# Mutating a minibinder against a carrier domain

The starting design is a 90-residue minibinder that rests its second and third helices against a carrier domain-containing protein from Micromonosporaceae. Nothing here is measured: all structures and effects on binding are model predictions.

Target: MVTLSLGGCMTATWNDSFVQALREQLPELPGEDVLTPATDLYELGLDSLRSVQLLLALEDAWDISIPDDMLTADTFRTPGSIWTLVQTVDAQQHQASRDS

Starting design: SAYIAYKVREIYRVIETGDEEAYREIKRFAKRNIRPFLREYDRLAAIIAAGGGLYYEALREYRAVEPVANPLKQAYYDLIMAHGARRRAQ

A model of the two together, with the target as the first chain:
């Protein structure tokens, strides 16, 4: 996945599929907004129902099954924590038998 | 549907008891029923966005299933959060 640098300050390391999944659950995320790893998704309207939809969409998109003990409410607060979780589980479940 | 409503109540019963075997079984049930809903929602949403000849049928179907799906989604959220907390405490 190629990282896109926004403004040259910080590097966000996610792809378009991840951003699309977030945008589908958060209508307050307009196309001109700069999404950062620290953006507070609860302030943008993320709730338990949307979190479930997001979680399952990400599991489907990456073909992963996220263990419950890696999830807290804080996991869903920011794109950074969600992306880190997805990458961690993806690596664990798709290691040596698939090219990264 | 009455079946989904029954299963939602079973989820909350499992949350309260903390029975690990029942937890595995009911979690598998919830994923099997929610994940197909999300795939179908994505498919219906694409038809709706395209605005073609299936638009109104897709929209009607989308709106008909959402009220049954939401209680199951909430129960699934509560299930995974409760189970995660128990696992971390052990």
């Amino acid at each position: 996945m190629v990282t896109l640098s926004l403004g040259g300050c910080m590097t966000a390391t996610w792809n378009d599929s991840f951003v699309q999944a977030l945008r589908e659950q958060l209508p307050e995320l307009p196309g001109e907004d700069v999404l950062t790893p620290a953006t507070d998704l609860y302030e943008l309207g993320l709730d338990s129902l949307r979190s479930v939809q997001l979680l399952l969409a990400l599991e489907d998109a990456w073909d992963i099954s996220i263990p419950d003990d890696m999830l807290t409410a804080d996991t869903f607060r920011t794109p950074g924590s969600i992306w880190t979780l997805v990458q961690t589980v993806d690596a664990q479940q798709h290691q040596a038998s698939r090219d990264s | 549907s009455a079946y989904i409503a029954y299963k939602v109540r079973e989820i909350y019963r499992v949350i309260e008891t903390g029975d690990e075997e029942a937890y595995r079984e009911i979690k598998r049930f919830a994923k099997r029923n929610i994940r197909p809903f999300l795939r179908e929602y994505d498919r219906l949403a694409a038809i709706i966005a395209a605005g073609g000849g299936l638009y109104y049928e897709a929209l009607r179907e989308y709106r008909a299933v959402e009220p049954v799906a939401n209680p199951l989604k909430q129960a699934y959220y509560d299930l995974i959060m409760a189970h995660g907390a128990r696992r971390r405490a052990q």

From helix 2, the binder's Lys27, Arg35 and Arg39 form salt bridges with target Asp68, Glu59 and Asp60, respectively. Along helix 3, Asn70, Lys73, Gln74 and Tyr77 cover target Ser48, Leu49, Ser51, Val52 and Gln53. Farther along, Ile80, Met81, His83 and Arg88 meet the target stretch from Asp68 to Phe76.

Every mutation is in the binder, and each mutant is built from and compared with the best design so far.

## Glutamine 74 to asparagine, isoleucine 80 to alanine

What does shortening these helix 3 side chains do?

Prediction: The mutant scores far below the start. Gln74 hydrogen-bonds to target Ser48 and touches Leu49, while Ile80 lies against target Asp68. Shorter replacements may not reach, but the mutant cannot be placed reliably.

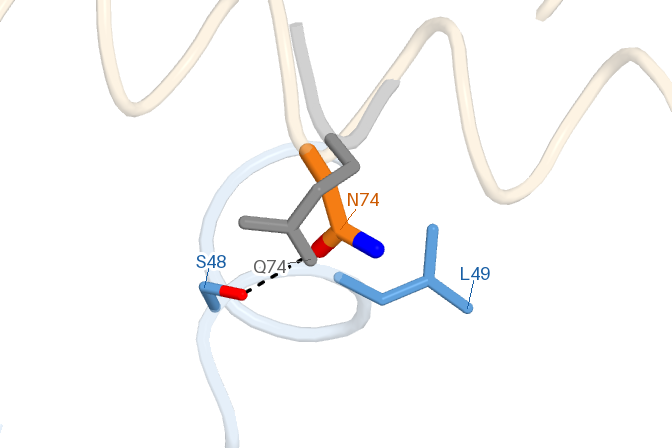
Glutamine 74 to asparagine near target Ser48 and Leu49, with the old side chain gray, the new orange and target residues blue. Each close-up shows one of several predicted models, with close polar atoms joined by dashes; some don't hold up in repeat predictions, and the text doesn't count them.

## Tyrosine 23 to histidine, leucine 54 to aspartate

Do changes outside the main contacts matter?

Prediction: The modelled interaction is essentially unchanged, and the start is kept. Tyr23 grazes target Asp68, whereas His23 makes no lasting contact. Position 54 stays off the interface, and binder Leu38 loses touch with target Leu56.

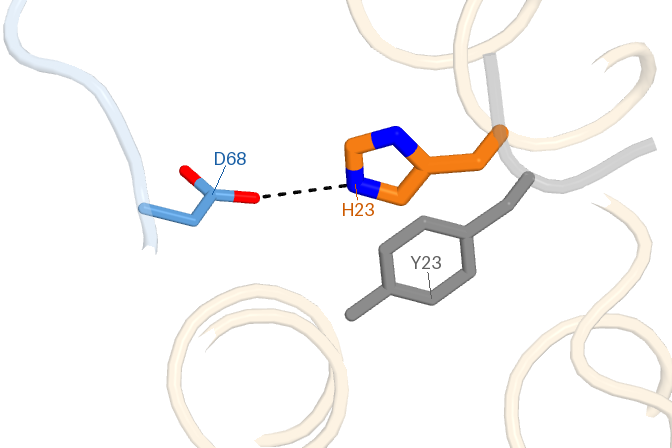
Tyrosine 23 to histidine, with target Asp68.

## Methionine 81 to leucine, histidine 83 to aspartate

How does helix 3 take this pair?

Prediction: Predicted affinity falls sharply, and no dependable binding position emerges. Met81 normally sits against target Thr72 and Phe76, and His83 hydrogen-bonds to target Asp68. Asp83 would plausibly repel that aspartate, though branched leucine may also fit poorly.

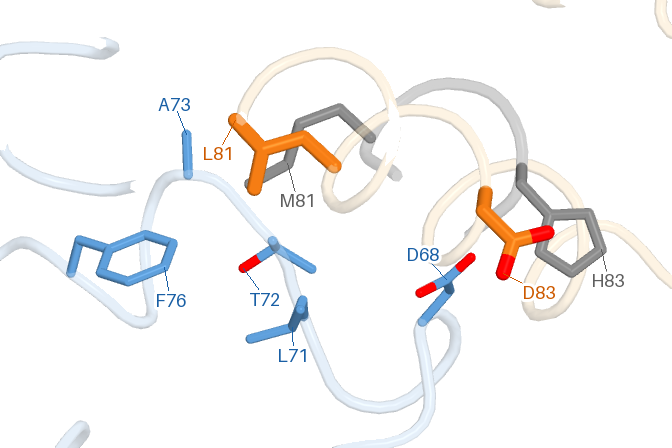
Methionine 81 to leucine and histidine 83 to aspartate, overlaid on the earlier design near target Asp68, Thr72 and Phe76.

## Tyrosine 23 to histidine, phenylalanine 29 to tryptophan

What follows from swapping these helix 2 rings?

Prediction: The mutant is superior by the score and becomes the best design so far. His23 now hydrogen-bonds to target Asp68, which tyrosine only brushed. Position 29 has no lasting target contact either way. Since His23 made no such bond alongside Asp54, Trp29 may help indirectly, but neither mutation is isolated.

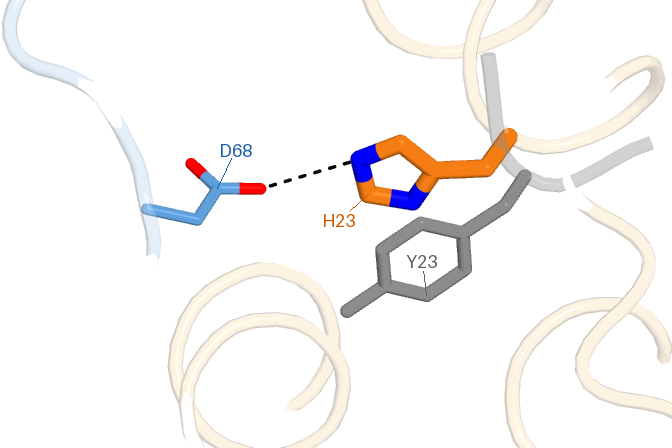
Tyrosine 23 to histidine, beside target Asp68.

## Glycine 84 to leucine, arginine 88 to leucine

How do leucines fare near the binder's C-terminus?

Prediction: The modelled interaction gets much weaker, leaving the binder's placement uncertain. Gly84 lies close to target Asp68 and Asp69, where leucine may crowd. Leu88 cannot supply arginine's hydrogen bonds to the backbone of target Asp69 and Leu71.

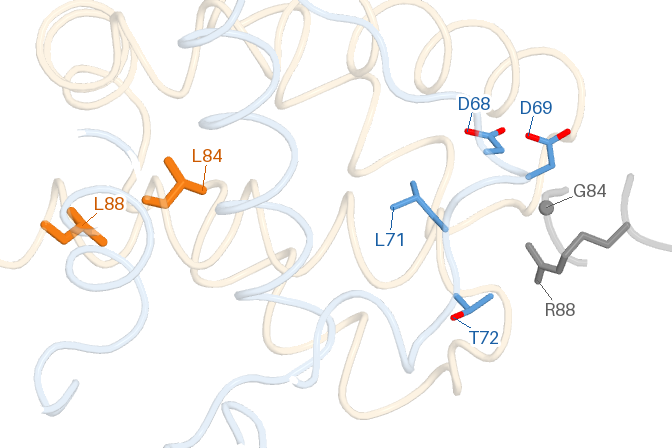
Glycine 84 to leucine and arginine 88 to leucine, overlaid on the earlier design near target Asp68, Asp69 and Leu71.

## Lysine 73 to alanine, alanine 82 to serine

What do small side chains do here in helix 3?

Prediction: This mutant scores below the best design so far. Lys73 rests against target Gln53, Ala73 touches Leu49 instead, and position 82 remains off the interface. Binder Leu38 and Asp42 gain contacts at target Gln53, but His23 loses its bond to target Asp68, suggesting effects beyond the mutated sites.

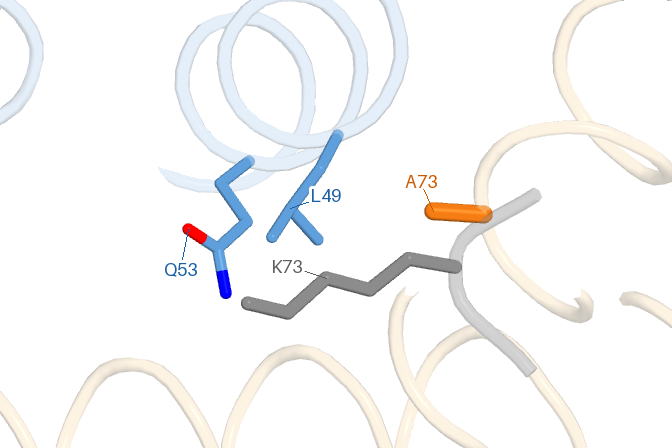
Lysine 73 to alanine, with target Leu49 and Gln53.

## Lysine 27 to alanine, tyrosine 77 to phenylalanine

What happens without this charge and this hydroxyl?

Prediction: The pair is predicted to weaken binding greatly. Phe77 still covers target Ser48 and Val52, but Ala27 cannot form lysine's salt bridge to target Asp68. The binder shifts, and His23 and His83 also lose their bonds to that aspartate. Lys27 may be an anchor, though Phe77 could contribute to the drop.

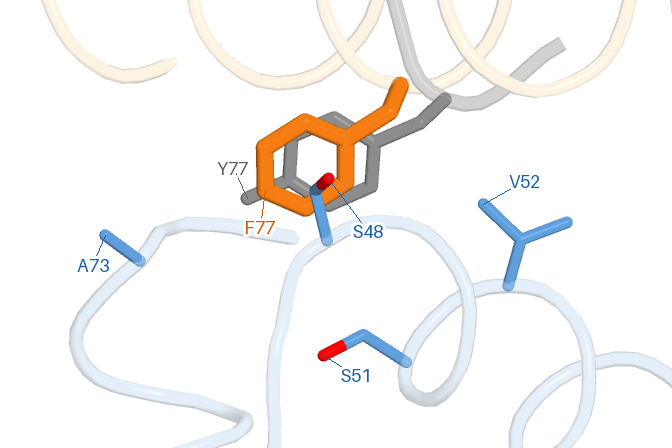
Tyrosine 77 to phenylalanine, with target Ser48, Ser51 and Val52.

## Lysine 27 to histidine, arginine 88 to histidine

Can histidine stand in for these basic residues?

Prediction: The mutant is far inferior by the score. His27 trades the salt bridge to target Asp68 for a hydrogen bond, and His88 lets go of the target backbone. The binder moves, and its Arg35 now pairs with Asp68. Shorter, mostly neutral histidine seems an inadequate substitute at one or both sites.

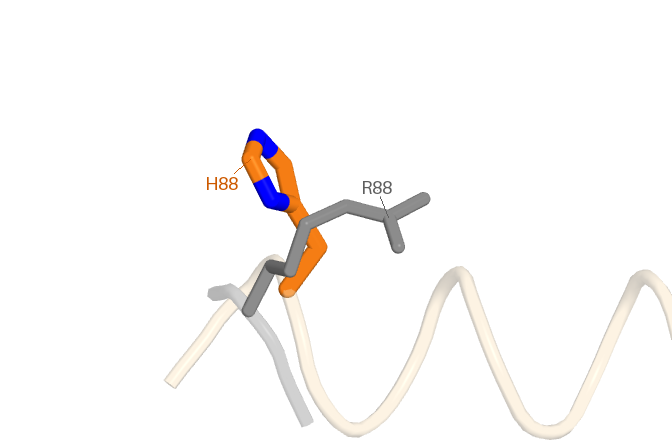
Arginine 88 to histidine, with the two designs superimposed.

## Lysine 73 to serine, tyrosine 77 to serine

How do serines suit the middle of helix 3?

Prediction: Predicted affinity falls. Position 73 moves from target Gln53 to Leu49, and Ser77 only skims target Ser48 and Val52, which the tyrosine ring covered. Binder Met81 also leaves target Phe76. Serines probably leave this surface underfilled.

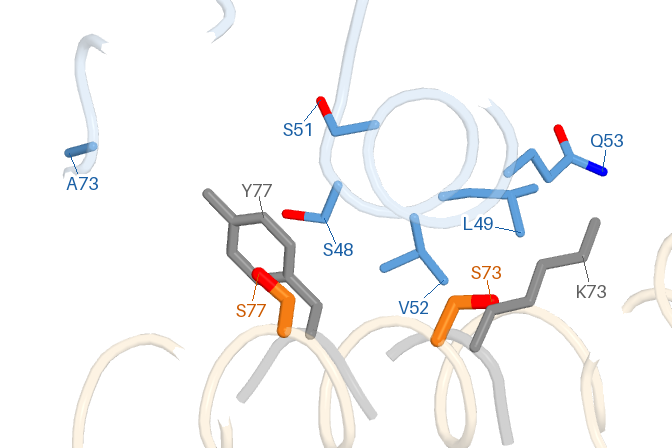
Lysine 73 to serine and tyrosine 77 to serine, with target Ser48, Leu49, Val52 and Gln53.

## Asparagine 70 to methionine, lysine 73 to isoleucine

What do hydrophobic residues do facing target Leu49?

Prediction: The mutant scores about level with the best design so far and is not kept. Met70 touches target Leu49 just as asparagine does, and Ile73 exchanges target Gln53 for Leu49 and Val52. The chemistry looks well matched, yet the pair brings no net gain.

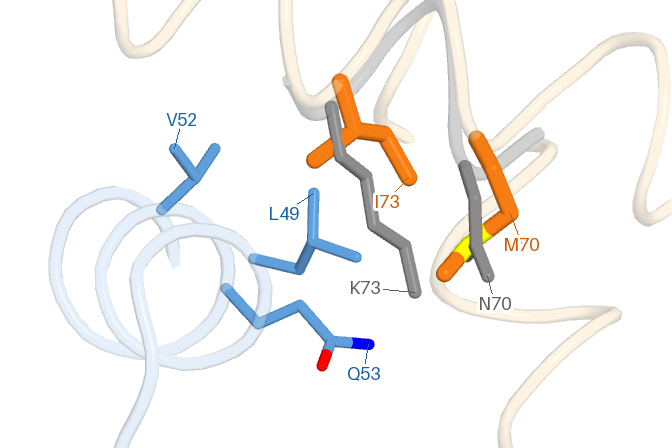
Asparagine 70 to methionine and lysine 73 to isoleucine, with target Leu49, Val52 and Gln53.

## Arginine 39 to lysine, arginine 87 to methionine

How much do these arginines contribute?

Prediction: Predicted affinity holds steady, and neither mutation is carried forward. Lys39 drops the salt bridge to target Asp60, although binder Arg35 gains contact there and may compensate. Met87, like arginine, only brushes target Asp69.

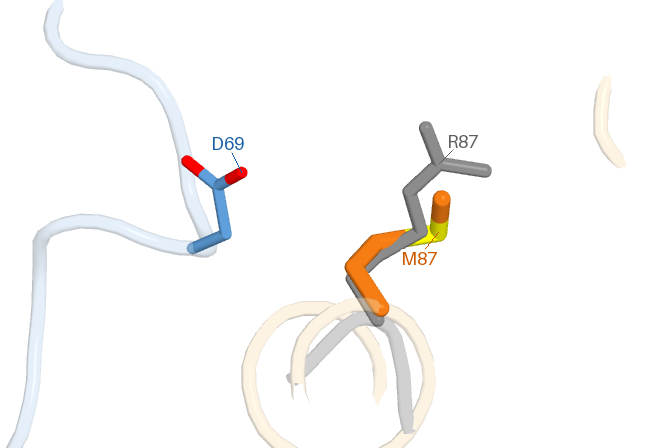
Arginine 87 to methionine, with target Asp69.

## Histidine 83 to asparagine, arginine 88 to aspartate

How does the end of helix 3 respond?

Prediction: The modelled interaction gets far weaker. Asn83 gives up the bond to target Asp68, and Asp88 loses arginine's hold on the backbone of target Asp69 and Leu71. The binder shifts, pulling His23, Lys27 and Ile80 off Asp68. Added negative charge probably suits this acidic patch poorly.

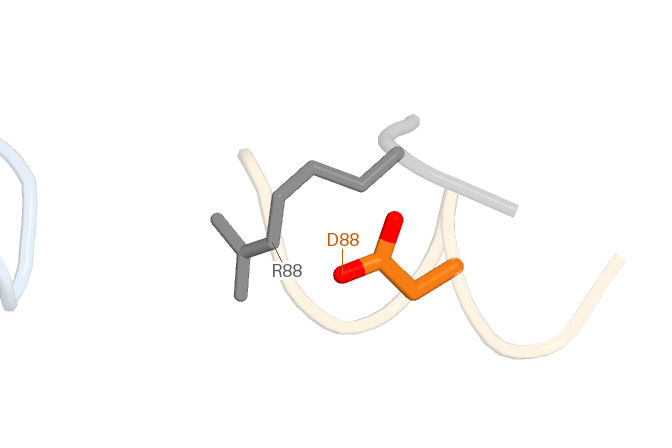
Arginine 88 to aspartate, with the two designs superimposed.

## Arginine 35 to glutamine, lysine 73 to tyrosine

What if neutral residues replace these charged ones?

Prediction: The mutant scores far below the best design so far. Arg35 only grazes target Leu56 and Asp60, whereas Gln35 hydrogen-bonds to the Leu56 backbone. Tyr73 spreads over target Leu49, Val52 and Gln53, hydrogen-bonding to the last. These added contacts do not explain the loss.

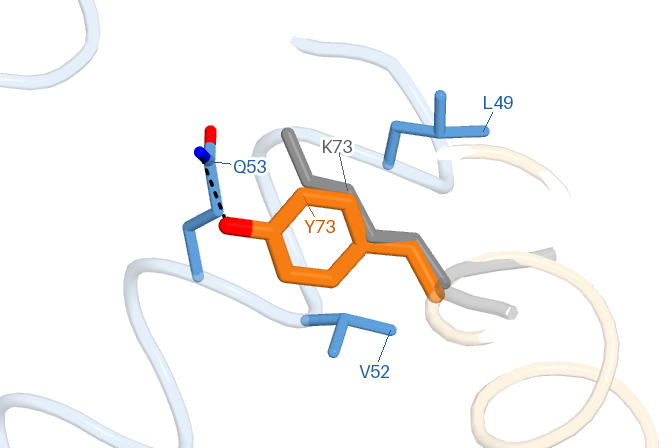
Lysine 73 to tyrosine, with target Leu49, Val52 and Gln53.

## Leucine 54 to aspartate, lysine 73 to isoleucine

How do these helix 3 mutations behave together?

Prediction: The pair is predicted to strengthen binding, and both mutations join His23 and Trp29 in the best design so far. Ile73 leaves target Gln53 for Leu49 and Val52, a natural hydrophobic match. Position 54 still has no lasting target contact. Each mutation appeared earlier in a pair that changed little, so neither earns sole credit.

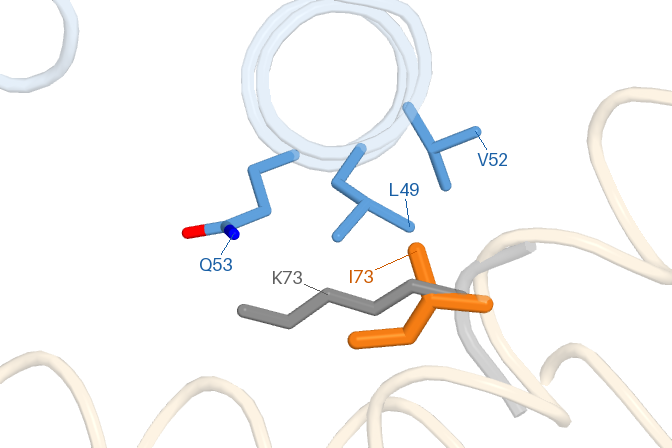
Lysine 73 to isoleucine, with target Leu49, Val52 and Gln53.

## Arginine 35 to leucine, tyrosine 41 to histidine

What does a leucine do on this face of helix 2?

Prediction: Predicted affinity declines. In the best design so far, Arg35 forms a salt bridge with target Asp60. Leu35 lies against target Leu56, Ala57 and Asp60 but cannot pair with the charge, which may be the cost. His41 also loses tyrosine's light touch on target Gln53.

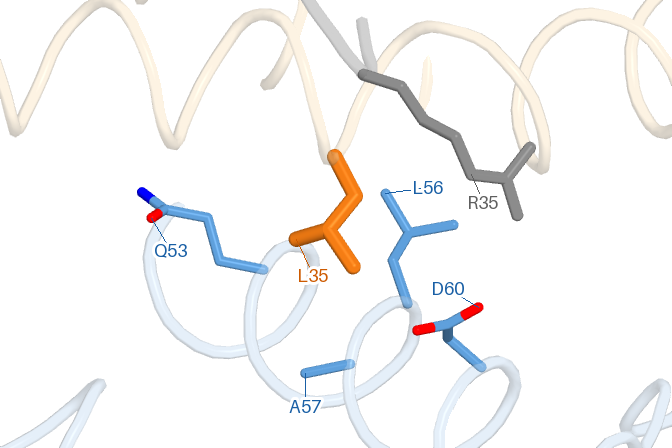
Arginine 35 to leucine, with target Leu56, Ala57 and Asp60.

## Leucine 38 to phenylalanine, tyrosine 77 to phenylalanine

How does phenylalanine fit on each helix?

Prediction: The mutant is markedly inferior by the score. Phe38 keeps leucine's contact with target Gln53. Phe77 retains target Ser48 and Val52 but not Ser51, and binder Met81 leaves target Phe76. These modest changes hardly explain the drop, though both Phe77 mutants lose that Phe76 contact and fare badly.

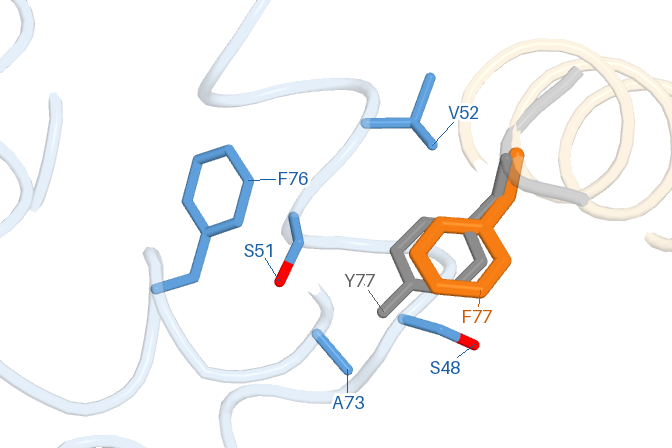
Tyrosine 77 to phenylalanine, with target Ser48, Ser51, Val52 and Phe76.

## Arginine 35 to glutamine, isoleucine 80 to glutamate

What does a more negative binder surface do?

Prediction: These mutations are predicted to weaken binding severely, and the model finds no trustworthy arrangement. Gln35 cannot keep the salt bridge to target Asp60. Ile80 nestles against target Asp68 and Leu71, so glutamate would likely face both a like charge and a hydrophobic neighbor.

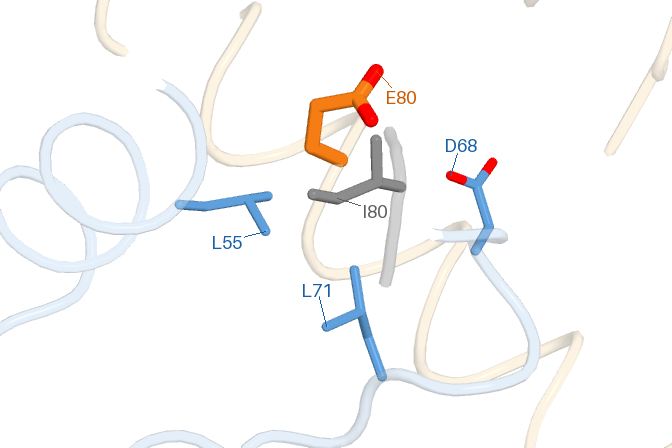
Isoleucine 80 to glutamate, overlaid on the earlier design near target Leu55, Asp68 and Leu71.

## Leucine 38 to glutamine, tyrosine 62 to phenylalanine

What comes of adding polarity on helix 2 and removing it on helix 3?

Prediction: The modelled interaction stays about the same, so neither mutation is kept. Gln38 preserves the contact with target Gln53 and adds a hydrogen bond to its backbone, without evident benefit. Position 62 remains off the interface.

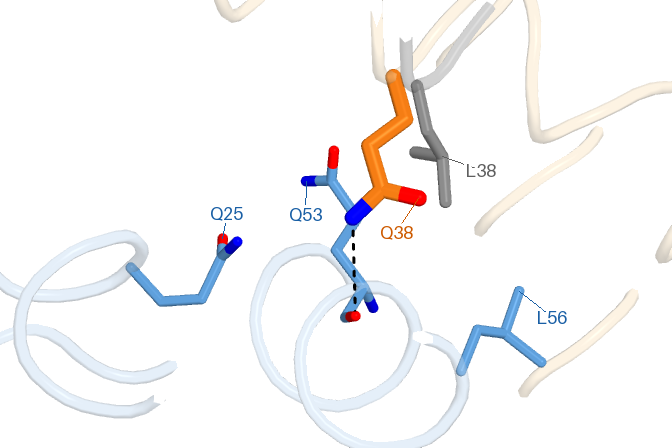
Leucine 38 to glutamine, with target Gln53 and Leu56.

## The resulting design

The best design overall carries tyrosine 23 to histidine, phenylalanine 29 to tryptophan, leucine 54 to aspartate and lysine 73 to isoleucine. It scores far above the start, and its interface is predicted with confidence.

Final design: SAYIAYKVREIYRVIETGDEEAHREIKRWAKRNIRPFLREYDRLAAIIAAGGGDYYEALREYRAVEPVANPLIQAYYDLIMAHGARRRAQ

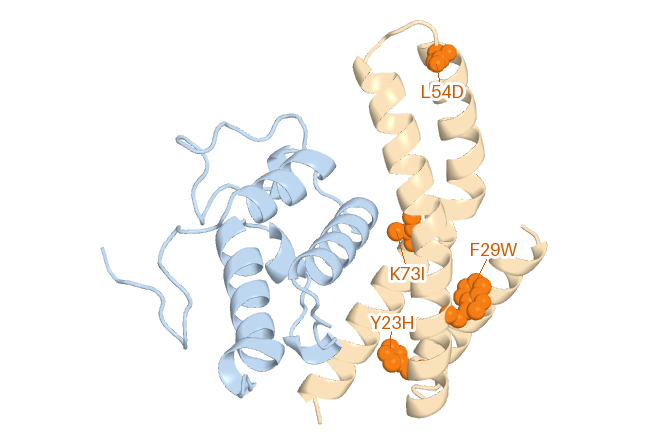
The final complex, with the target pale blue, the binder pale orange and side chains that differ from the start as orange spheres.

## What this target wants from a binder

The predictions favor hydrogen-bond donors and positive charge facing the target's acids. Binder His23, Lys27 and His83 surround target Asp68, while Lys31 and Arg35 pair with target Glu59 and Asp60. The long Arg88 reaches the backbone of target Asp69 and Leu71, and every mutant replacing it scores far lower.

They also favor well-fitted coverage along helix 3: hydrophobic Ile73 on target Leu49 and Val52, aromatic Tyr76 on Val52 and Leu56, and Tyr77 across Ser48, Ser51 and Val52. Binder Gln74 supplies a hydrogen bond to target Ser48, while hydrophobic Ile80 and Met81 cover target Leu71, with Met81 extending to Thr72 and Phe76. Binder positions 38, 39, 70 and 87 appear more tolerant, though phenylalanine at 38 is suspect.

Since all mutations come in pairs, the cautions are inferences. The predictions argue against acids at binder positions 80, 83 and 88, bulk at 84, tiny residues at 73, replacing Tyr77, and removing the charge at 27 or 35.